Antibody mutations against a bacterial GSKIP domain-containing protein

How does an antibody grip a surface that is part greasy and part charged? This site on a bacterial GSKIP domain-containing protein has a loop with two prolines, flanked by hydrophobic side chains and by acidic and basic ones. A binder must fit that shape while compensating any polar group it takes away from water.

Target sequence: MRHVADIPHPDMKLTLLAWNGKYLLKCEQGSLEQTYKVSEMDLLGSDAELPKLLDDAFVAAVLRRFAEMRADFAAALERQDLV

Starting antibody variable domains: VH: EVTLKESGPALVKPTQTLTLTCTFSGFSLSTEFGGAGWIRQPPGKALEWLANIYTLFKNSYNPSLKNRLTISKDTSKNQVVLTMTNMDPVDTATYYCARIEWPALDVWGQGTMVTVSS VL: DIQMTQSPSSLSASVGDRVTITCLASEDIYDQLAWYQQKPGKAPKLLIYAADNLESGVPSRFSGSGSGTDYTLTISSLQPEDFATYYCQQSLNSLYTFGGGTKVEIK

Here is the predicted structure of the unmutated complex.
């Protein structure tokens, strides 16, 4: 797996990776993670296109997903009396 | 090895505008999507965050100082610049720049002491 | 704004002691907490990021723990080179806040 870039964001860790003919956009926030994969062929073999995917709409959706994931996992732990 | 170095005036008069420059070495702001922050520390006091700049996202500022601060970068010079208006003796501090590696600041400059005095 | 209350403000301990420093956030910060060490006349050095992740090159006697609003830095066996001031820092919502610092003195 090849590291392409670290992209600082104010509310999450963004990492671009390349693996097995794909680019990976890895988003991390605490114990939660979202990974988005796209074929290198679909980006014409250029990692210069990967940062353009990080527009306001996509970033907002990723952050909203983290909030939902956190709430759901906390509720699951609470239902089992593990919190 | 990544290093950061702050530069700017050691002495500023009250009401003047402070301009500080942070120069990166071993890391390219133009190709690495670098993020940087500014932090200050008055003599004998705690650290105070000032501002962060990002390549792809909005800058952020300490709300209590927002009207006085501007952070920018010049990727051609591999530099980040902080401007702080209307300086006052209470702003006397060591000013640090640091690289952002969310959720933290992983590489710090040595700091530069700025004294605000008549 | 999120307030960070760090305690104690100072402590004195012997080499080999277990030292514990705490930070309380005014609201849940979702593990978005870092710990820094600062020696006199030097810049801060990152020790712990994201509450419990040890930064590369930091001795394993340092550890971070906690969640929600309560976070702790532990030095399992204090060494002479650990004389320093320690700061916590939160990064929620693009706004950074440092704790007031803890000065650790070696007897």
């Amino acid at each position: 797996m090849r590291h392409v870039a670290d992209i600082p964001h104010p509310d999450m860790k963004l990492t671009l990776l390349a693996w097995n003919g794909k680019y990976l956009l890895k988003c991390e926030q605490g114990s939660l993670e979202q990974t988005y994969k796209v074929s290198e062929m679909d980006l014409l073999g250029s990692d210069a296109e990967l940062p353009k995917l990080l527009d306001d709409a996509f970033v907002a959706a990723v952050l909203r997903r983290f909030a939902e994931m956190r709430a759901d996992f906390a509720a699951a732990l609470e239902r089992q009396d593990l919190v | 090895e990544v290093t950061l170095k702050e530069s700017g005036p050691a002495l500023v008069k009250p009401t003047q505008t402070l301009t500080l420059t942070c120069t990166f070495s071993g890391f390219s702001l133009s190709t690495e999507f670098g993020g940087a922050g500014w932090i200050r520390q008055p003599p004998g006091k705690a650290l105070e965050w000032l501002a962060n700049i990002y390549t792809l996202f909005k800058n952020s500022y300490n709300p209590s100082l927002k009207n006085r601060l501007t952070i920018s970068k010049d990727t051609s010079k591999n530099q980040v610049v902080l401007t702080m208006t209307n300086m006052d003796p209470v702003d006397t501090a060591t000013y640090y720049c640091a690289r952002i590696e969310w959720p933290a600041l992983d590489v710090w400059g040595q700091g530069t002491m700025v004294t605000v005095s008549s | 704004d999120i307030q960070m209350t760090q305690s104690p403000s100072s402590l004195s301990a012997s080499v080999g002691d277990r030292v514990t420093i705490t930070c309380l956030a005014s609201e849940d910060i979702y593990d978005q907490l870092a710990w820094y060490q600062q020696k006199p006349g030097k810049a801060p050095k990152l020790l712990i990021y994201a509450a419990d992740n040890l930064e590369s090159g930091v001795p394993s006697r340092f550890s971070g723990s906690g969640s929600g609003t309560d976070y702790t830095l532990t030095i399992s066996s204090l060494q002479p080179e650990d004389f320093a001031t320690y700061y916590c820092q939160q990064s929620l919502n693009s706004l950074y806040t440092f704790g007031g610092g803890t000065k650790v003195e070696i007897k």

Residues are numbered sequentially along each chain, not by an antibody convention. All structures, and all verdicts on whether binding improves, weakens or holds, are computed rather than measured.

1. What happens if we combine light-chain Gln32 to His with light-chain Ser94 to Tyr? Gln32 grazes target Asp11 and Gln29, while Ser94 rests against target Pro10. Prediction: This design scores below the start, which remains the working design. The model cannot place it reliably on the target. Tyrosine may be too bulky beside the target loop, but either mutation could be responsible.

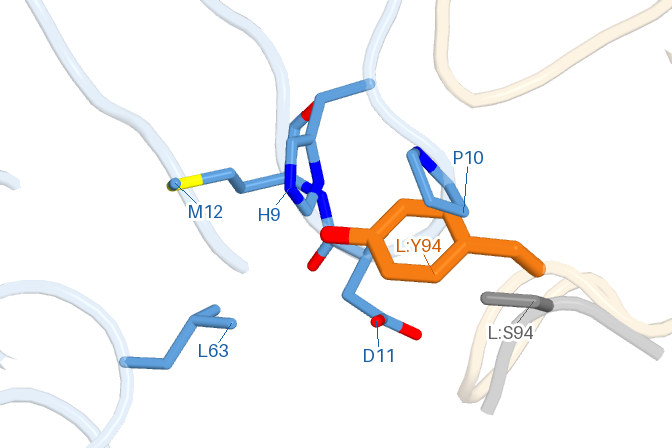
Light-chain Ser94 to Tyr is overlaid on the earlier pose near target Pro10, Asp11 and Met12, with the old side chain gray, the new one orange and target residues blue. Dashes in these pictures mark polar contacts in a single prediction; the text counts only contacts that most of the models share.

2. Light-chain Ser91 only brushes target Pro10 and Asp11. How does Ser91 to Tyr fare? Prediction: It is a poorer predicted binder, and the working design stands. No dependable arrangement of the complex emerges, perhaps because the space around this serine cannot take a ring.

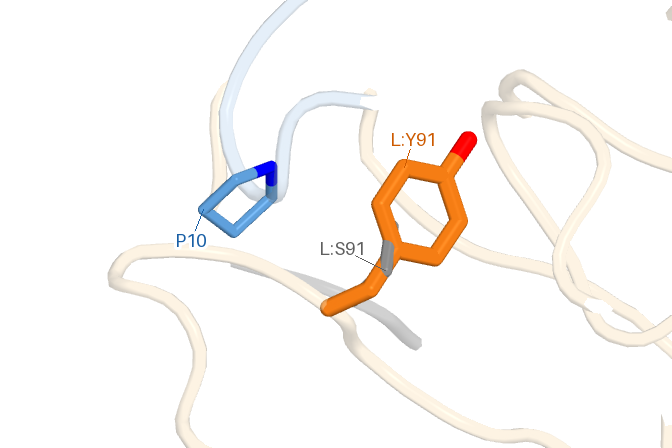
Light-chain Ser91 to Tyr is shown with target Pro10.

3. What about light-chain Gln32 to Val, which puts a short nonpolar group where an amide skims target Asp11 and Gln29? Prediction: The design scores above the start and becomes the working design. Val32 lies just within reach of target Gly30, and light-chain Ser94 trades its contact with target Pro10 for a hydrogen bond to Asp11. With valine touching so little, the benefit may be indirect.

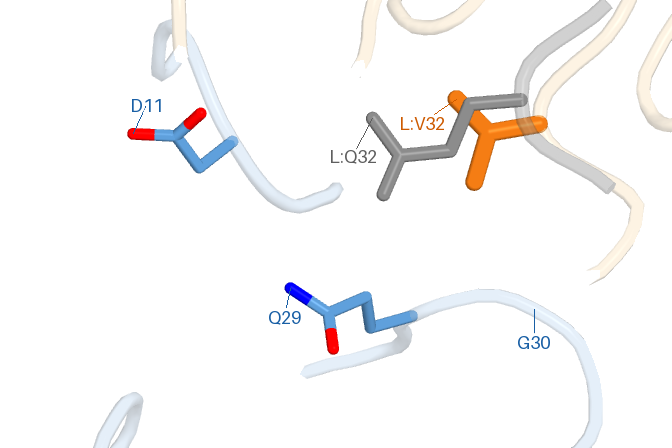
Light-chain Gln32 to Val appears with target Asp11, Gln29 and Gly30.

4. Suppose we pair heavy-chain Ser60 to Arg with light-chain Ser94 to Gly. Ser60 has no lasting target contact, while Ser94 hydrogen-bonds to target Asp11 through both backbone and side chain. What follows? Prediction: By the model, this design is more likely to bind, and both mutations join the working design. Arg60 lies against target Pro10, while the Gly94 backbone bonds to Asp11 and to the backbone of Pro10. Arginine's reach and glycine's flexibility may each help enclose the loop, but we cannot divide the credit.

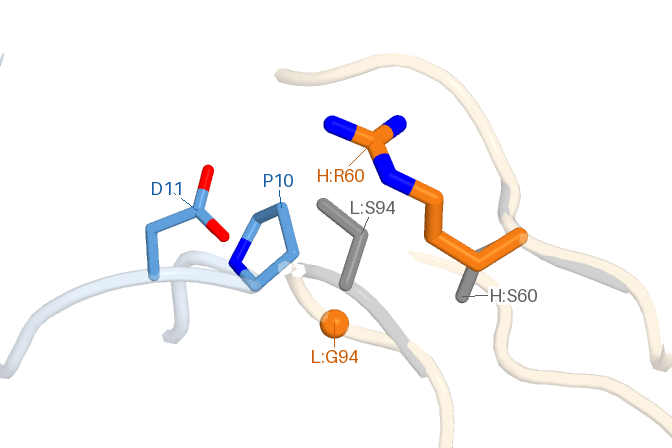
Light-chain Ser94 to Gly and heavy-chain Ser60 to Arg are shown with target Pro10 and Asp11.

5. Heavy-chain Ile100 now sits against target Pro8. What does Ile100 to Tyr do, with its ring and hydroxyl? Prediction: It scores far below the working design and is dropped. Tyr100 contacts target Pro8 and His9 and hydrogen-bonds to the backbone of His9 and Pro10. However, heavy-chain Glu101 loses its salt bridge to target Lys13, and the hydrogen bond from heavy-chain Trp102 shifts along the target backbone from Pro10 to Asp11. The new contacts probably fail to repay this disturbance.

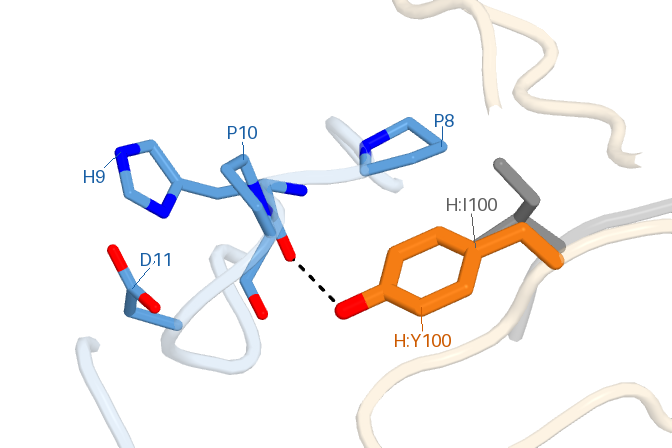
Heavy-chain Ile100 to Tyr is drawn beside target Pro8, His9, Pro10 and Asp11.

6. Light-chain Val32 has no consistent target contact in the working design. What if we restore the starting residue, Val32 to Gln? Prediction: The two designs score about level, and valine stays. Glutamine makes only glancing contact with target Gln29. Valine's earlier advantage may have depended on light-chain Ser94, which has since been replaced.

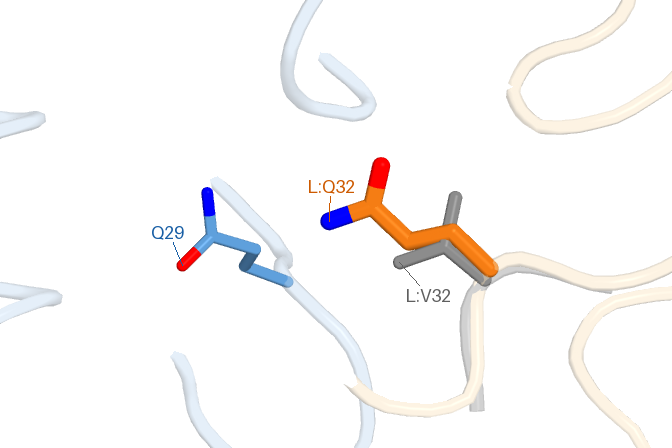
Light-chain Val32 to Gln is shown with target Gln29.

7. Light-chain Tyr30 leans on Arg70 in a target helix, and light-chain Ser91 grazes target Pro10. What comes of Tyr30 to Ala together with Ser91 to Phe? Prediction: The result is a far poorer predicted binder and is set aside. Its placement on the target is uncertain. Alanine gives up a flat surface suited to arginine, and phenylalanine may crowd position 91, as suspected for tyrosine. Either could explain the drop.

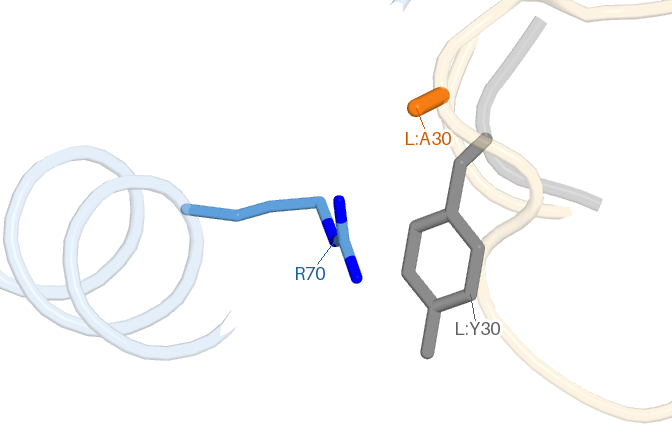
Light-chain Tyr30 to Ala appears with target Arg70.

8. Heavy-chain Leu56 meets Ile7 on a target strand. How does Leu56 to Thr compare? Prediction: The model finds it much less likely to bind, so leucine stays. There is no trustworthy structure to inspect, but the shorter, more polar threonine probably covers this hydrophobic spot poorly.

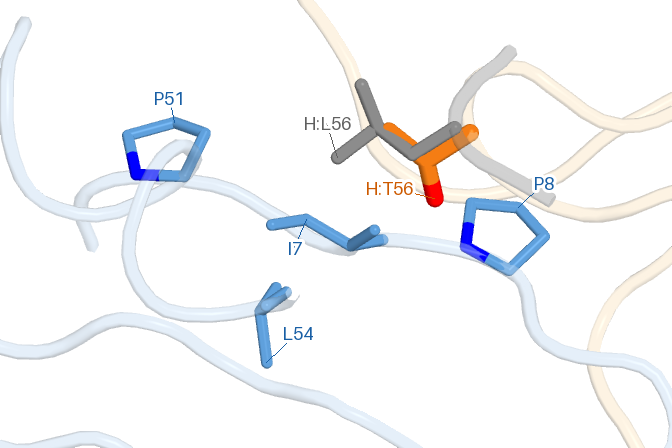
Heavy-chain Leu56 to Thr is overlaid on the earlier pose with target Ile7, Pro8, Pro51 and Leu54.

9. Heavy-chain Phe33 covers target Ala5, Ile7 and Pro51, and heavy-chain Arg60 touches target Pro10. What should we expect from Phe33 to Asn plus Arg60 to Val? Prediction: The pair scores far below the working design, and neither is kept. Val60 still contacts Pro10, whereas Asn33 merely skims target Asp6, Ile7 and Pro8. Lost hydrophobic cover is a plausible cause, though a cost from removing arginine cannot be excluded.

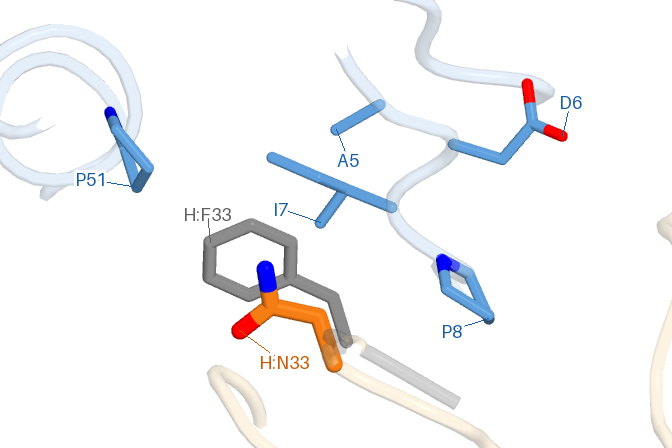
Heavy-chain Phe33 to Asn is shown with target Ala5, Asp6, Ile7, Pro8 and Pro51.

10. Light-chain Asn93 lightly touches target Pro10 and Asp11. What is the effect of adding a negative charge with Asn93 to Glu? Prediction: By the model, binding is about as likely as before, and the working design keeps asparagine. Glu93 hydrogen-bonds to Asp11 through its own backbone, which may be why the side-chain swap matters so little.

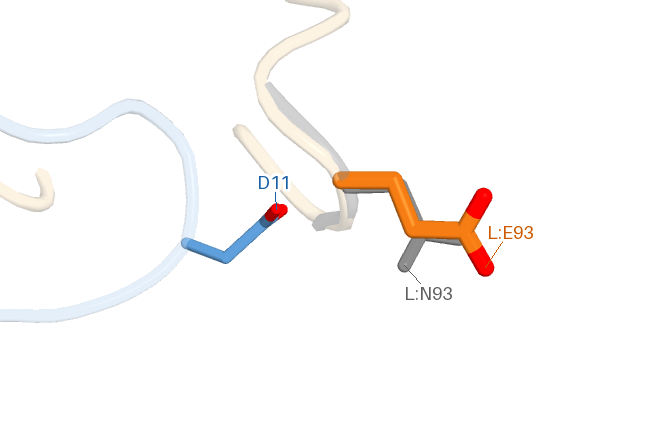
Light-chain Asn93 to Glu is drawn with target Asp11.

11. Heavy-chain Tyr54 lies along target Pro8, His9 and Pro10. Where does Tyr54 to Val rank? Prediction: It scores far below the working design, which keeps tyrosine. The model settles on no convincing complex. Aromatic faces stack well on proline rings, and a small branched side chain probably cannot span this stretch.

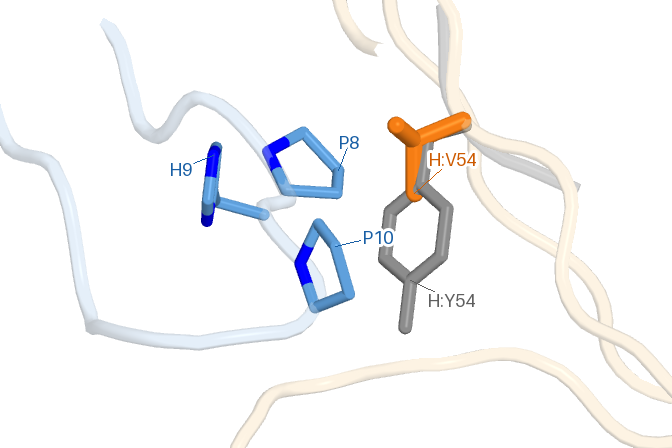
Heavy-chain Tyr54 to Val appears with target Pro8, His9 and Pro10.

12. And heavy-chain Tyr54 to Trp, which offers those same target residues a larger ring system? Prediction: This too is a much poorer predicted binder, and tyrosine stays. Again no reliable complex appears. Since both a smaller and a larger residue lose, the position seems to depend on tyrosine's particular shape, or possibly its hydroxyl.

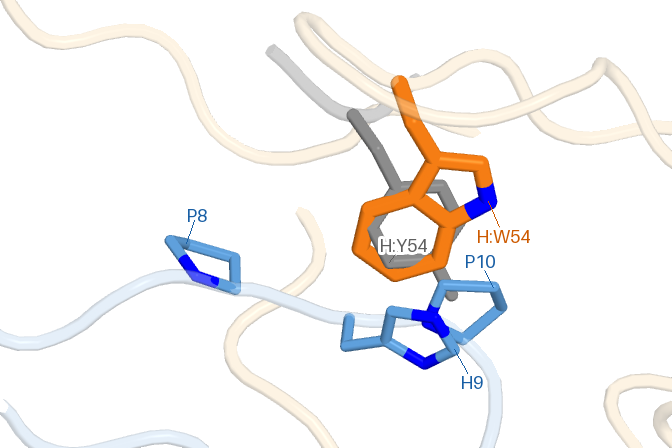
Heavy-chain Tyr54 to Trp appears with target Pro8, His9 and Pro10.

13. Heavy-chain Phe57 sits among target Ile7, Pro8, His9, Pro10, Leu14 and Leu54, while light-chain Tyr30 meets target Arg70. What do Phe57 to Glu and Tyr30 to Thr do together? Prediction: The design is far less likely to bind, by the model, and is discarded. Its contacts cannot be read with confidence. Burying a carboxylate among nonpolar groups should be costly, although losing the tyrosine may also contribute.

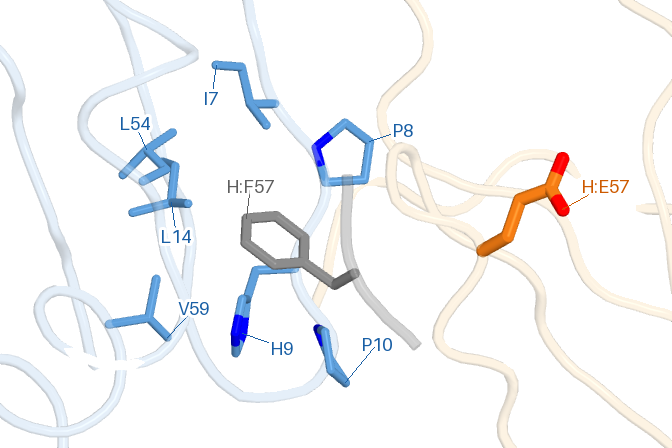
Heavy-chain Phe57 to Glu is overlaid on the earlier pose among target Ile7, Pro8, His9, Pro10, Leu14, Leu54 and Val59.

14. What if heavy-chain Phe33 to Val accompanies light-chain Ser91 to Gly? The phenylalanine spans target Ala5, Ile7 and Pro51, and the serine just reaches target Pro10. Prediction: This design scores far below the working design and is not kept. No well-defined complex results. Valine, though hydrophobic, may be too short for the patch, and glycine may loosen its own loop. Neither is tested alone.

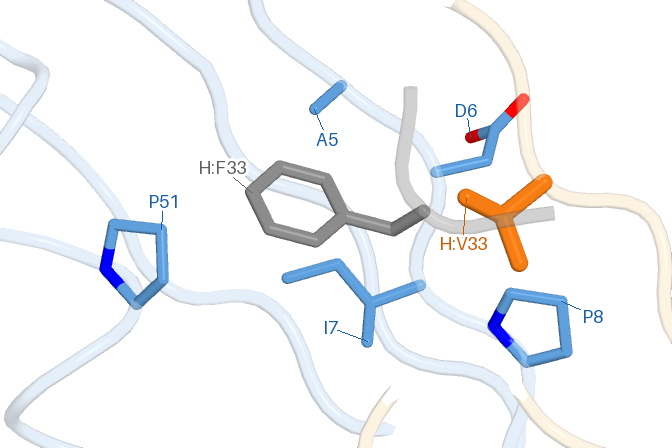
Heavy-chain Phe33 to Val is shown with target Ala5, Asp6, Ile7, Pro8 and Pro51.

15. Heavy-chain Gly34 makes faint contact with target Pro8. What happens when Gly34 to Ile gives it a side chain? Prediction: We get a better predicted binder, which becomes the working design. Ile34 still only grazes Pro8. Heavy-chain Ile100 loses its contact with that proline, and heavy-chain Glu101 no longer sits close to the like-charged target Asp6. Reduced repulsion or a firmer loop might help, but the isoleucine's own contacts do not explain the gain.

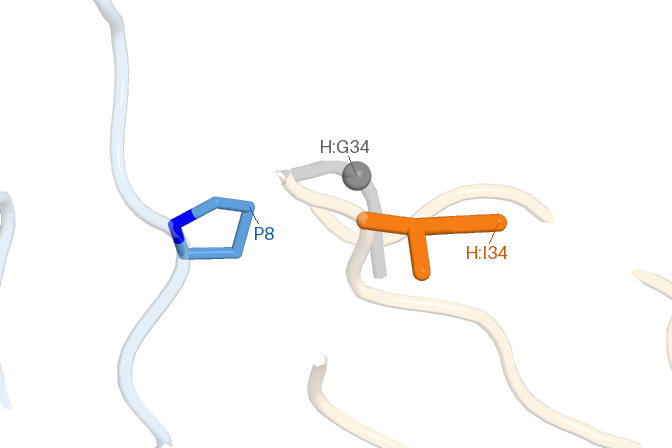
Heavy-chain Gly34 to Ile is drawn with target Pro8.

16. At that same spot on the edge of target Pro8, how does heavy-chain Ile34 to Pro fare? Prediction: It scores far below the working design, so isoleucine stays. The model offers no credible placement. Proline restricts the backbone and lacks an amide hydrogen, so it may distort the loop carrying heavy-chain Phe33.

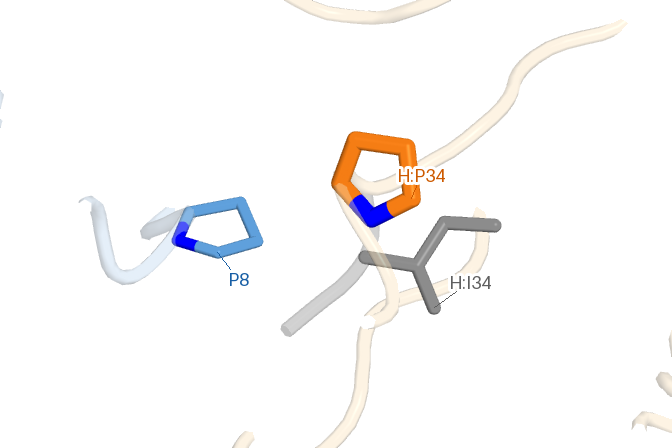
Heavy-chain Ile34 to Pro is drawn with target Pro8.

The best overall is design 15, which carries heavy-chain Gly34 to Ile and Ser60 to Arg, and light-chain Gln32 to Val and Ser94 to Gly. It is a far better predicted binder than the start, and its interface is modelled with moderate confidence.

Final sequence: VH: EVTLKESGPALVKPTQTLTLTCTFSGFSLSTEFIGAGWIRQPPGKALEWLANIYTLFKNRYNPSLKNRLTISKDTSKNQVVLTMTNMDPVDTATYYCARIEWPALDVWGQGTMVTVSS VL: DIQMTQSPSSLSASVGDRVTITCLASEDIYDVLAWYQQKPGKAPKLLIYAADNLESGVPSRFSGSGSGTDYTLTISSLQPEDFATYYCQQSLNGLYTFGGGTKVEIK

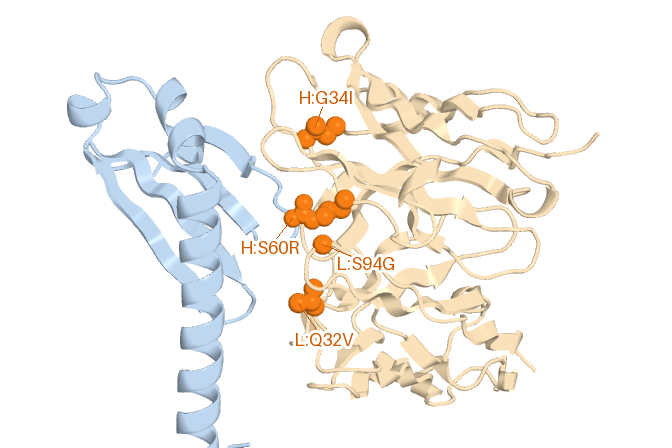
The whole final complex shows the target in pale blue, the binder in pale orange and side chains that differ from the start as orange spheres.

So what does this target want? The predictions favor hydrophobic cover from target Ile7 to Pro10, supplied by heavy-chain Phe33, Tyr54, Leu56 and Phe57. Single mutations support tyrosine at 54 and leucine at 56, while the case for the phenylalanines rests on contacts and paired mutations.

Around this core, the favored design has an acid, heavy-chain Glu101, paired with target Lys13, and heavy-chain Trp102 bonded to the backbone of target Pro10. The long heavy-chain Arg60 also reaches that proline, the backbones of light-chain Asn93 and Gly94 hold target Asp11, and the ring of light-chain Tyr30 meets target Arg70. Heavy-chain position 34 does better with isoleucine than with glycine or proline.

The predictions argue against shrinking the core residues or making them polar, enlarging heavy-chain Tyr54, and placing rings at light-chain 91 or heavy-chain 100, even when a ring brings new contacts of its own.